User: I'm looking at riboflavin kinase, a bacterial enzyme that turns riboflavin into FMN, and at an 83-residue minibinder modelled against it. What surface does the binder cover? Here are the two sequences.
Target: MKTDNAVVFGRAVKGLGVSQGFTEIAWVKDQLNSKGKIVPYPGTFNLEVEDPDGLERLKKIRKGKGFEITPEDPSFCSAMCIPVVVEGSVNGVMVIPEVADYPVSKVEIIASCNIRDTLSINDGDLVKLEVTVPDE
Starting binder: MTPEELLLEAWDFSFKNSPEELEKKIEEAKEEIRNGGYTLEEVEEFKRFAEELVYGPGGPNPEMRKIFKKLLEFIEEKLKEMS

Reply: It covers a mixed patch. A loop running through the target's V13, K14, G15 and L16 leads into a helix with V18, S19 and F22. Beside them lie strand residues V95, P97, K106 and E108, and a loop from V99 to P103. So there are greasy spots, two useful lysines (K14 and K106) and acids at E48, D101 and E108. The binder meets this with helix 1 (E4, L7, L8, W11), helix 3 (R48 to Y55), the loop after it (P57) and K69 on helix 4. Everything here, complexes and binding verdicts alike, comes from structure prediction; none of it has been measured.

User: Then the starting design is our first template. After F49V/E51K, does the binder bind the target more or less avidly?

Reply: Less avidly, by prediction, so the template stays. Both residues sit on helix 3. In the template, F49 lies against the target's G15 and L16, while E51 pairs with K106 and touches P103, despite sitting near the acid E48. The variant has no reliable modelled contacts. A likely factor is charge: K51 would face K106 with the same sign. The pair can't tell us how much V49 contributes.

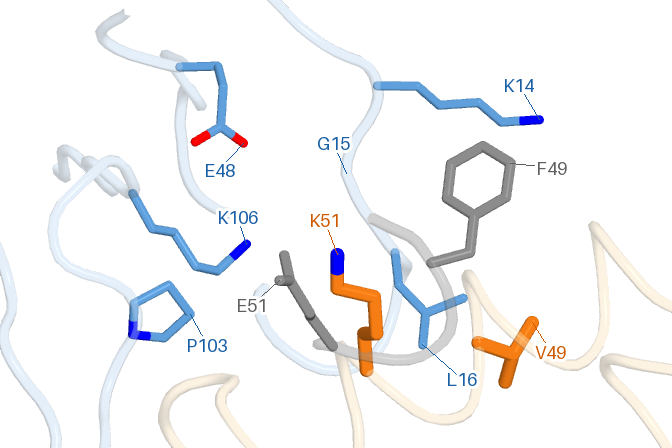
Close-up of F49V and E51K, with the old side chains gray, the new ones orange and the target's K14, G15, L16, E48, P103 and K106 blue. Dashes in these pictures mark polar contacts in a single prediction; a bond that most other predictions lack is treated as absent in the text.

User: Does E52H reduce the binder's affinity for the target?

Reply: Yes, it is predicted to reduce it, and the template is kept. E52, also on helix 3, covers the target's G15, L16 and V18, and its side chain hydrogen-bonds to the backbone of L16. With H52 the interface is not modelled confidently enough to read. Histidine lacks glutamate's dependable negative charge, which may matter beside a surface carrying K14 and K106.

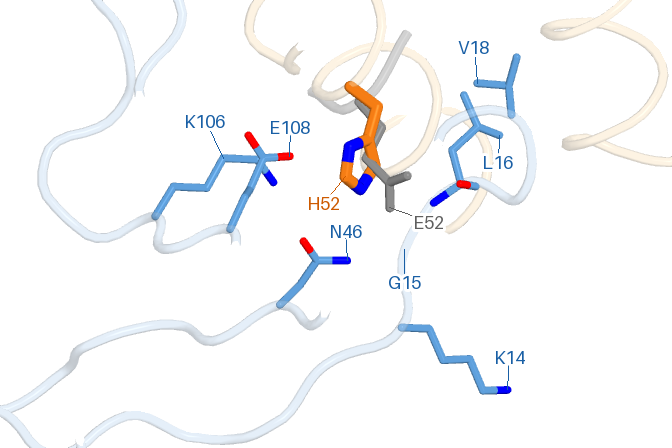
Close-up of E52H with the target's K14, G15, L16, V18, N46, K106 and E108.

User: Does F49L weaken binding?

Reply: Yes, the prediction is that it does, and the template is unchanged. This is a clean test of position 49. L49 still reaches the target's G15 and L16, just as F49 does, but the neighbouring L53 loses its contact with V18. Leucine is greasy yet has no flat aromatic ring, so the lost ring probably costs some of the fit over this loop.

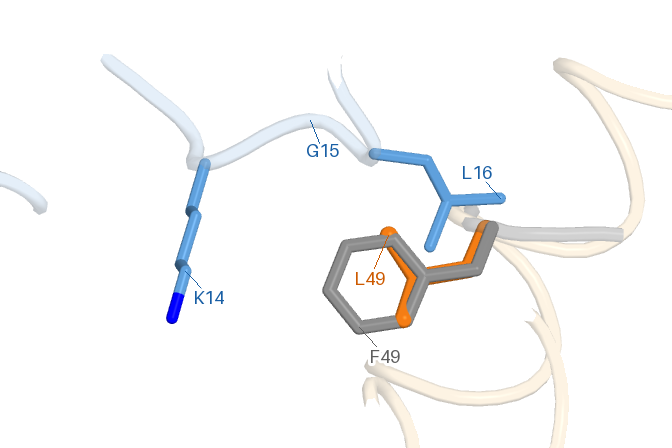
Close-up of F49L with the target's K14, G15 and L16.

User: What would you expect if F49M/P62V were applied to the binder and then tested against the target?

Reply: Expect weaker binding, going by the prediction; the template holds. M49 keeps the target's L16 but swaps G15 for K14. P62, at helix 4, only grazes the target's S75, and V62 makes no lasting contact at all. The flexible, ring-free methionine may be a poorer cover than phenylalanine, though the two substitutions aren't separated here.

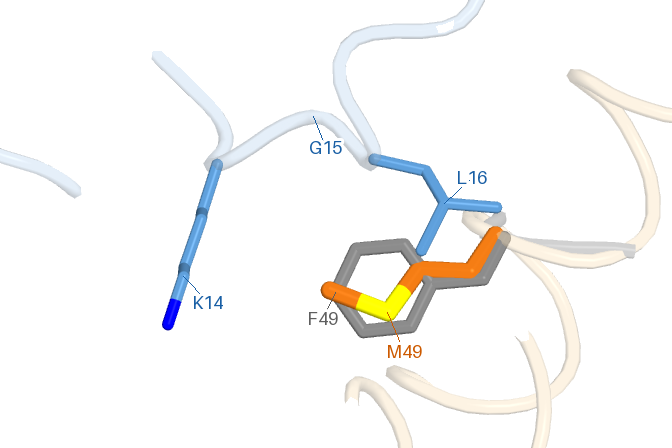
Close-up of F49M with the target's K14, G15 and L16.

User: Summarise the binding consequence of the W11S/E51K variant for the target.

Reply: Strongly reduced binding, as predicted, so the template carries on. W11, on helix 1, rests against the target's V18, and E51 holds its salt bridge to K106. Neither S11 nor K51 has a trustworthy modelled contact. The variant trades a large aromatic for a small polar group and also reverses a charge near K106. Either could hurt, and this round can't apportion the loss.

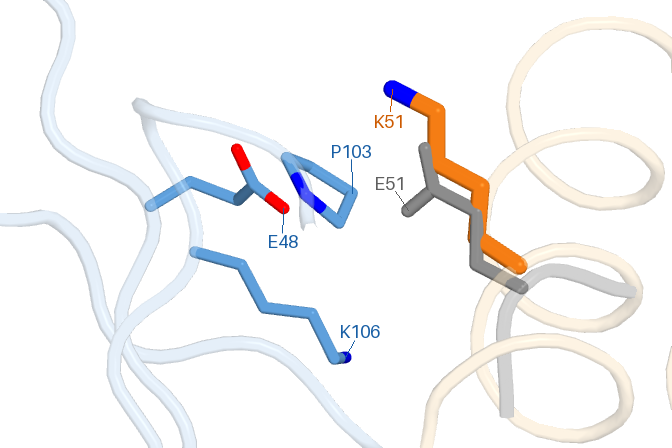
Close-up of E51K with the target's E48, P103 and K106.

User: Does L7N/E51Q/E52A/G58E make this binder a weaker binder of the target?

Reply: Yes, much weaker by prediction, and the template stays. L7 on helix 1 covers the target's L16; E51 pairs with K106; E52 covers G15, L16 and V18 and bonds to the L16 backbone; G58, in the loop after helix 3, just grazes V18, F22 and F76. None of the four replacements gives a dependable contact. Together they remove two negative charges from helix 3 and put a polar side chain where L7 met a greasy one, a plausible but unseparated set of causes.

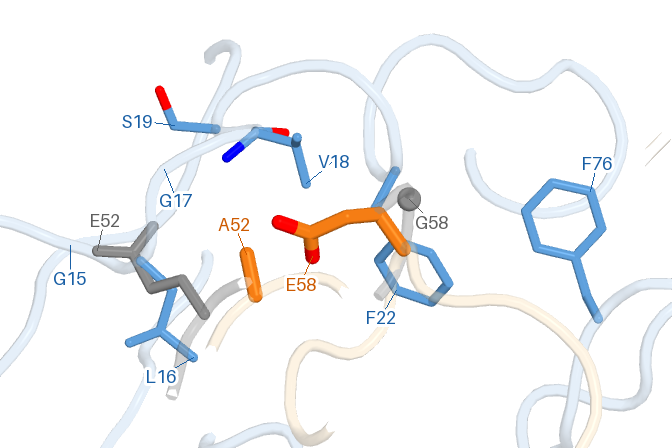
Close-up of E52A and G58E with the target's G15, L16, G17, V18, S19, F22 and F76.

User: After L7A/L8I/E52K/Y55F, does the binder bind the target more or less avidly?

Reply: Less avidly, the prediction says, and the template is retained. L7 and L8 both lean on the target's L16 from helix 1. E52 bonds to the backbone of L16, and Y55, near the end of helix 3, lies against V99, D101, Y102 and P103. After the substitutions, no contact at these four positions can be trusted. K52 puts a positive charge where an acid sat, the most drastic chemical change of the four, but no single one can be blamed.

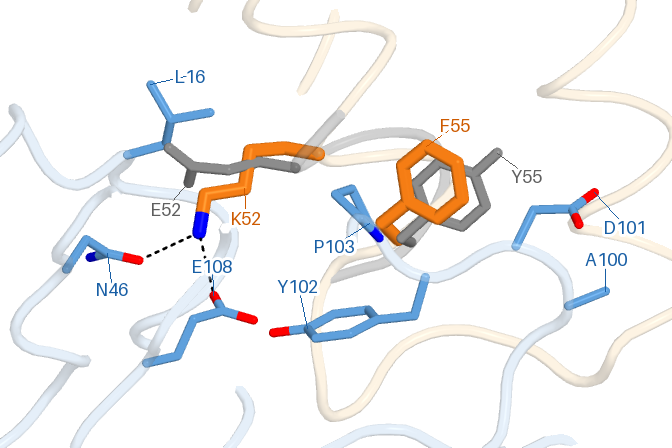
Close-up of Y55F and E52K with the target's L16, N46, A100, D101, Y102, P103 and E108.

User: Does E51H reduce the binder's affinity for the target?

Reply: Yes, by a large margin in the prediction; the template is unchanged. Here position 51 changes alone. E51 makes a salt bridge with the target's K106 and touches P103, though E48 close by carries the same charge. H51 has no contact modelled with confidence. Losing a firm negative charge opposite a lysine is the likeliest reason.

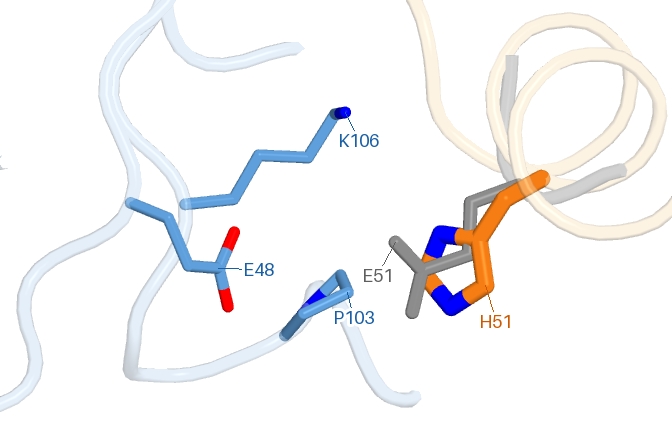
Close-up of E51H with the target's E48, P103 and K106.

User: Does R48Y/L53H weaken binding?

Reply: Yes, it is predicted to, so the template is kept. Both positions are on helix 3. R48 touches the target's V13 and E48; Y48 moves to K14 and L16 and hydrogen-bonds to the L16 backbone. L53 covers L16 and V18, whereas H53 only brushes V18. The whole binder shifts: E52 gains a salt bridge with K106 and F15 reaches F76, but E4 loses its salt bridge with K14 and F49 loses G15. The new contacts apparently don't repay the old ones, perhaps because a polar histidine suits this greasy spot less well than leucine.

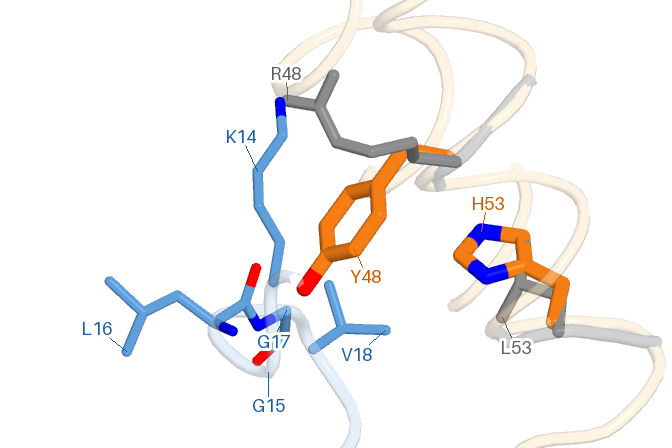
Close-up of R48Y and L53H, the old binder laid onto the new pose, with the target's K14, G15, L16, G17 and V18.

User: What would you expect if G58Y/G59Y were applied to the binder and then tested against the target?

Reply: Expect weaker binding, on the prediction, and the same template. Both glycines are in the loop after helix 3 and scarcely meet the target. Y58 gains a lot: it covers the target's V18, S19, F22 and T44 and hydrogen-bonds to E108. Y59 finds no lasting contact. Meanwhile E51 loses its salt bridge with K106, and E52 lets go of V18. Two bulky rings in place of glycines may disturb the neighbouring helix, so added contact alone is no guarantee.

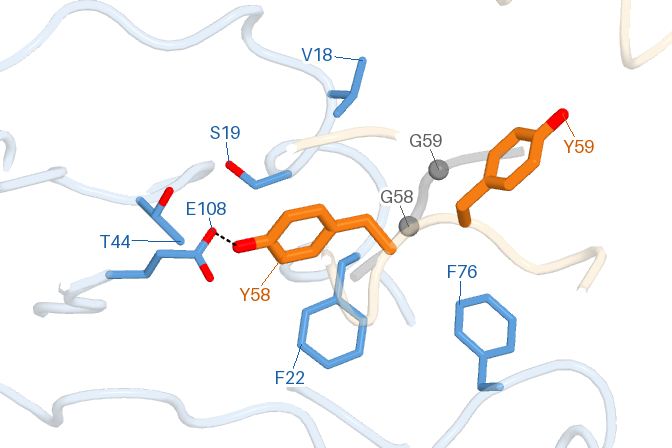
Close-up of G58Y and G59Y with the target's V18, S19, F22, T44, F76 and E108.

User: Summarise the binding consequence of the E51L/E52Q variant for the target.

Reply: Strongly reduced binding, as modelled; the template stands. In the template these helix 3 neighbours are both acids, E51 paired with the target's K106 and E52 bonded to the L16 backbone. L51 and Q52 have no reliable contacts. Glutamine is close to glutamate in size, so the shared theme is probably lost negative charge, though the two effects remain entangled.

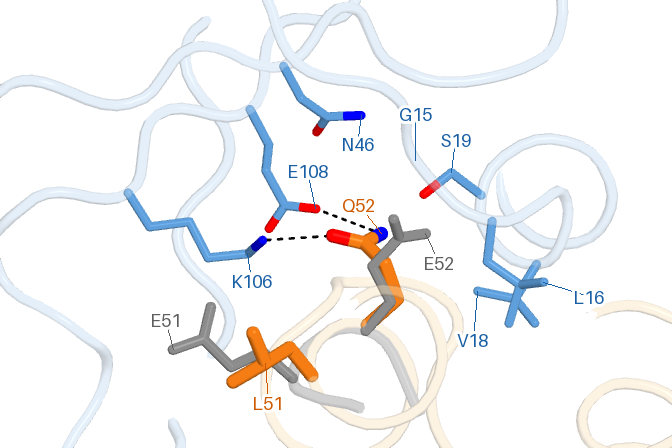
Close-up of E52Q and E51L with the target's G15, L16, V18, S19, N46, K106 and E108.

User: Does W11Y make this binder a weaker binder of the target?

Reply: No, predicted binding is about the same, and with no gain the template keeps W11. On helix 1, Y11 rests against the target's V18 as W11 does. The one loss is nearby, where E52 no longer touches V18. Tyrosine is also a large aromatic, which probably explains why it stands in so well.

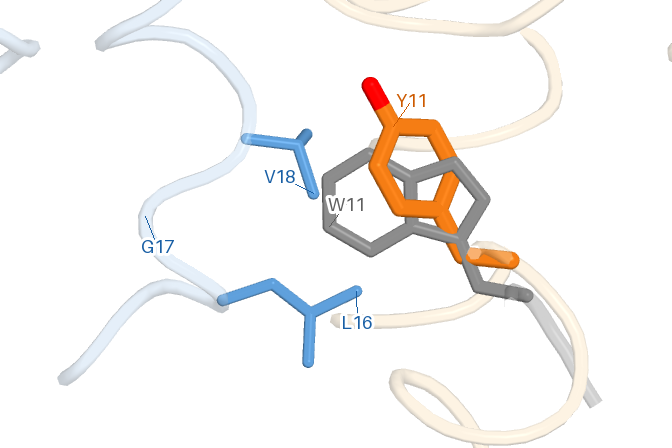
Close-up of W11Y with the target's L16, G17 and V18.

User: After E4K/S18T/G58A/S83Q, does the binder bind the target more or less avidly?

Reply: Far less avidly, according to the prediction, so nothing carries forward. E4, on helix 1, forms a salt bridge with the target's K14. G58 grazes V18, F22 and F76, while S18 and S83 lie in loops without steady target contact. No contact of the variant is modelled reliably. K4 would set like charges against each other at K14, a reasonable suspect, but the other three substitutions came along with it.

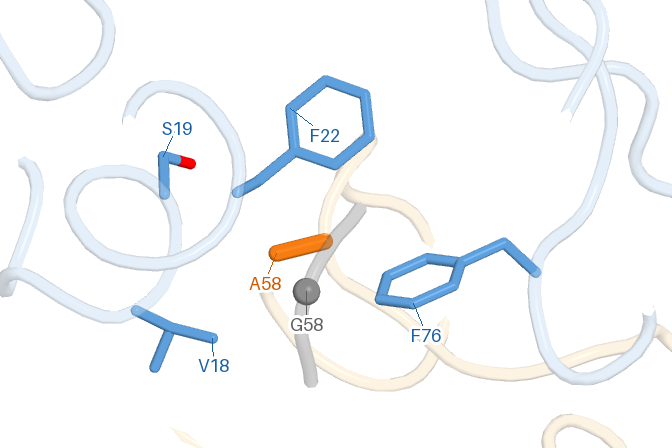
Close-up of G58A with the target's V18, S19, F22 and F76.

User: Does E52D reduce the binder's affinity for the target?

Reply: No, it is predicted to raise it, and E52D enters the template. D52 keeps the side-chain hydrogen bond to the backbone of the target's L16 and its contact with L16 and V18. It gives up G15 but gains a salt bridge with K106, even with the acid E108 close by. E51 loses its own salt bridge with K106, and L53 loses V18. The shorter acid seems to suit this spot better while keeping the negative charge.

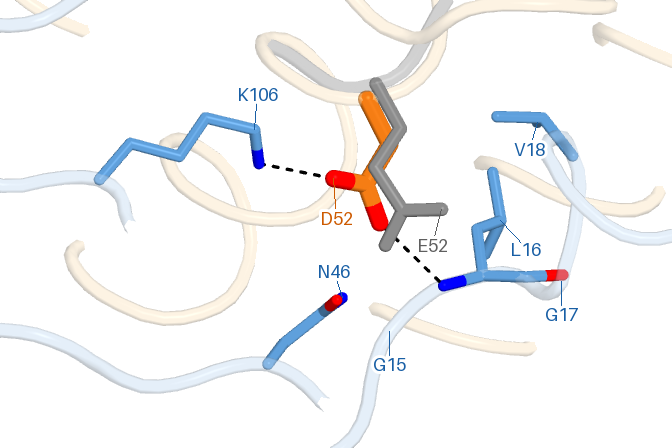
Close-up of E52D with the target's G15, L16, G17, V18, N46 and K106.

User: With D52 in the template, does Y55F/P57Y weaken binding?

Reply: No, the prediction is that it strengthens it, and both substitutions join the template. At the end of helix 3, Y55 touches the target's D101, Y102 and P103, and its side chain bonds to the D101 backbone. F55 gives up that bond but keeps all three neighbours and adds K106. In the loop, P57 meets F22 and P97; Y57 covers F22, A79, V95, P97 and I110, and its backbone hydrogen-bonds to S19 and E108. E51 loses P103. The wider greasy cover at 57 may be what helps, but the pair was not split.

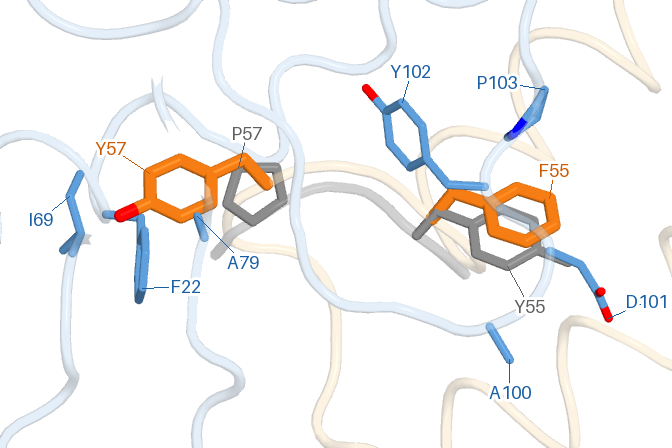
Close-up of P57Y and Y55F with the target's F22, I69, A79, A100, D101, Y102 and P103.

User: What would you expect if L8Y/F15Q/K30I/Y57V were applied to the binder and then tested against the target?

Reply: Expect stronger binding, by prediction; all four go into the template. Y8 still covers the target's L16 from helix 1. Positions 15 and 30, on helices 1 and 2, have no steady target contact before or after. V57 drops A79, I110 and the backbone bond to S19, yet keeps its backbone bond to E108 and covers S19, F22, T44, V95, P97 and E108. D52 loses V18. A compact greasy side chain may sit well in this pocket of the interface, but the contacts don't reveal which substitution earns the gain.

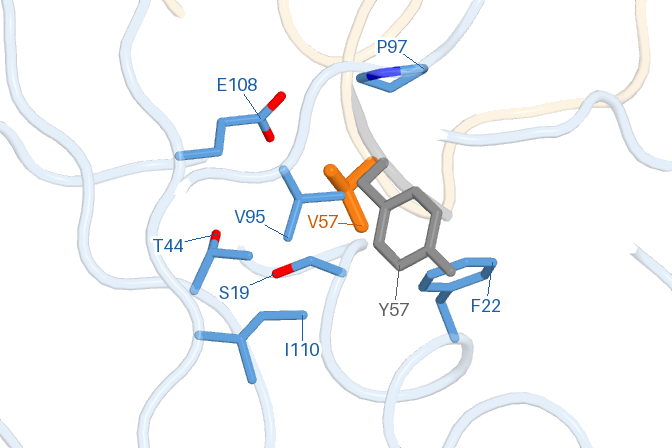
Close-up of Y57V with the target's S19, F22, T44, V95, P97, E108 and I110.

User: Summarise the binding consequence of the R65V variant for the target.

Reply: Reduced binding, as predicted, so R65 stays in the template. On helix 4, R65 merely grazes the target's V99, and V65 has no steady contact. The larger changes are around it: K69 loses its salt bridge with D101, F55 loses V99, and V57 loses T44. Removing a long, charged side chain may loosen this edge, though so slight a direct contact doesn't fully explain the result.

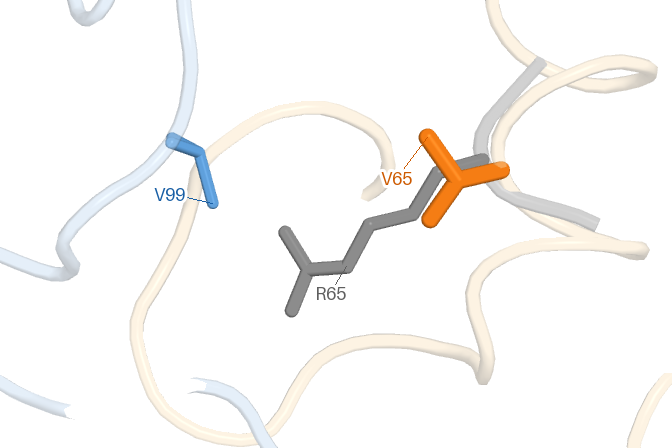
Close-up of R65V with the target's V99.

User: Does F55L make this binder a weaker binder of the target?

Reply: Yes, far weaker by prediction, and F55 remains in the template. F55 lies against the target's V99, D101, Y102 and P103. L55 keeps three of those but loses Y102, and V57 lets go of T44 and E108. W11 picks up G17, apparently without making up the difference. Leucine is greasy but not aromatic, so the missing ring is the likely cause.

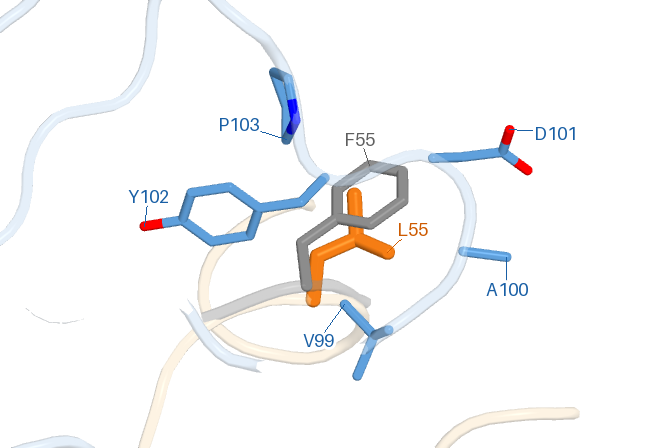
Close-up of F55L with the target's V99, A100, D101, Y102 and P103.

User: Which design stands as the overall best, then?

Reply: The one carrying L8Y, F15Q, K30I, E52D, Y55F and P57V. It is predicted to bind far better than the starting design, with a confidently modelled interface.
Final binder: MTPEELLYEAWDFSQKNSPEELEKKIEEAIEEIRNGGYTLEEVEEFKRFAEDLVFGVGGPNPEMRKIFKKLLEFIEEKLKEMS

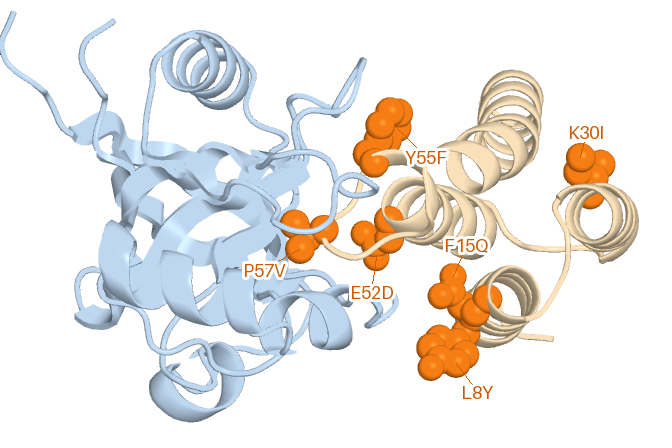
The whole final complex, target pale blue and binder pale orange, with the side chains that differ from the start shown as orange spheres.

User: So what does this target want from a binder?

Reply: The predictions favor four things.

First, an acid on helix 3 facing the target's L16 backbone and K106. At 52, aspartate beats glutamate and histidine does worse; alanine, lysine and glutamine appear only in losing combinations. Keep glutamate at 51 too: histidine alone is costly there, although E51 no longer pairs with K106 in the final model, so its contacts don't fully explain its value.

Second, aromatic rings at three places. F49 covers G15 and L16, and leucine alone is worse. F55 covers V99 to P103, and leucine is far worse; whether phenylalanine beats tyrosine there is not isolated. At 11, tryptophan and tyrosine do equally well against V18.

Third, greasy cover elsewhere. L7 and L53 suit L16, and tyrosine is tolerated at 8. At 57, valine sits among F22, V95 and P97 while its backbone bonds to E108. These preferences rest on combined substitutions, so hold them more loosely.

Fourth, matched charges at the edges: E4 with K14, and K69 with D101. Keep R65, whose loss alone is predicted to hurt.

What to avoid is positive charge at 4, 51 or 52, near the target's lysines, and probably bulk at glycines 58 and 59, though none of those was tested alone except at 51 and 52, and there not with lysine. Above all, don't just count new contacts: Y58 gains several, yet its variant is still predicted to bind worse.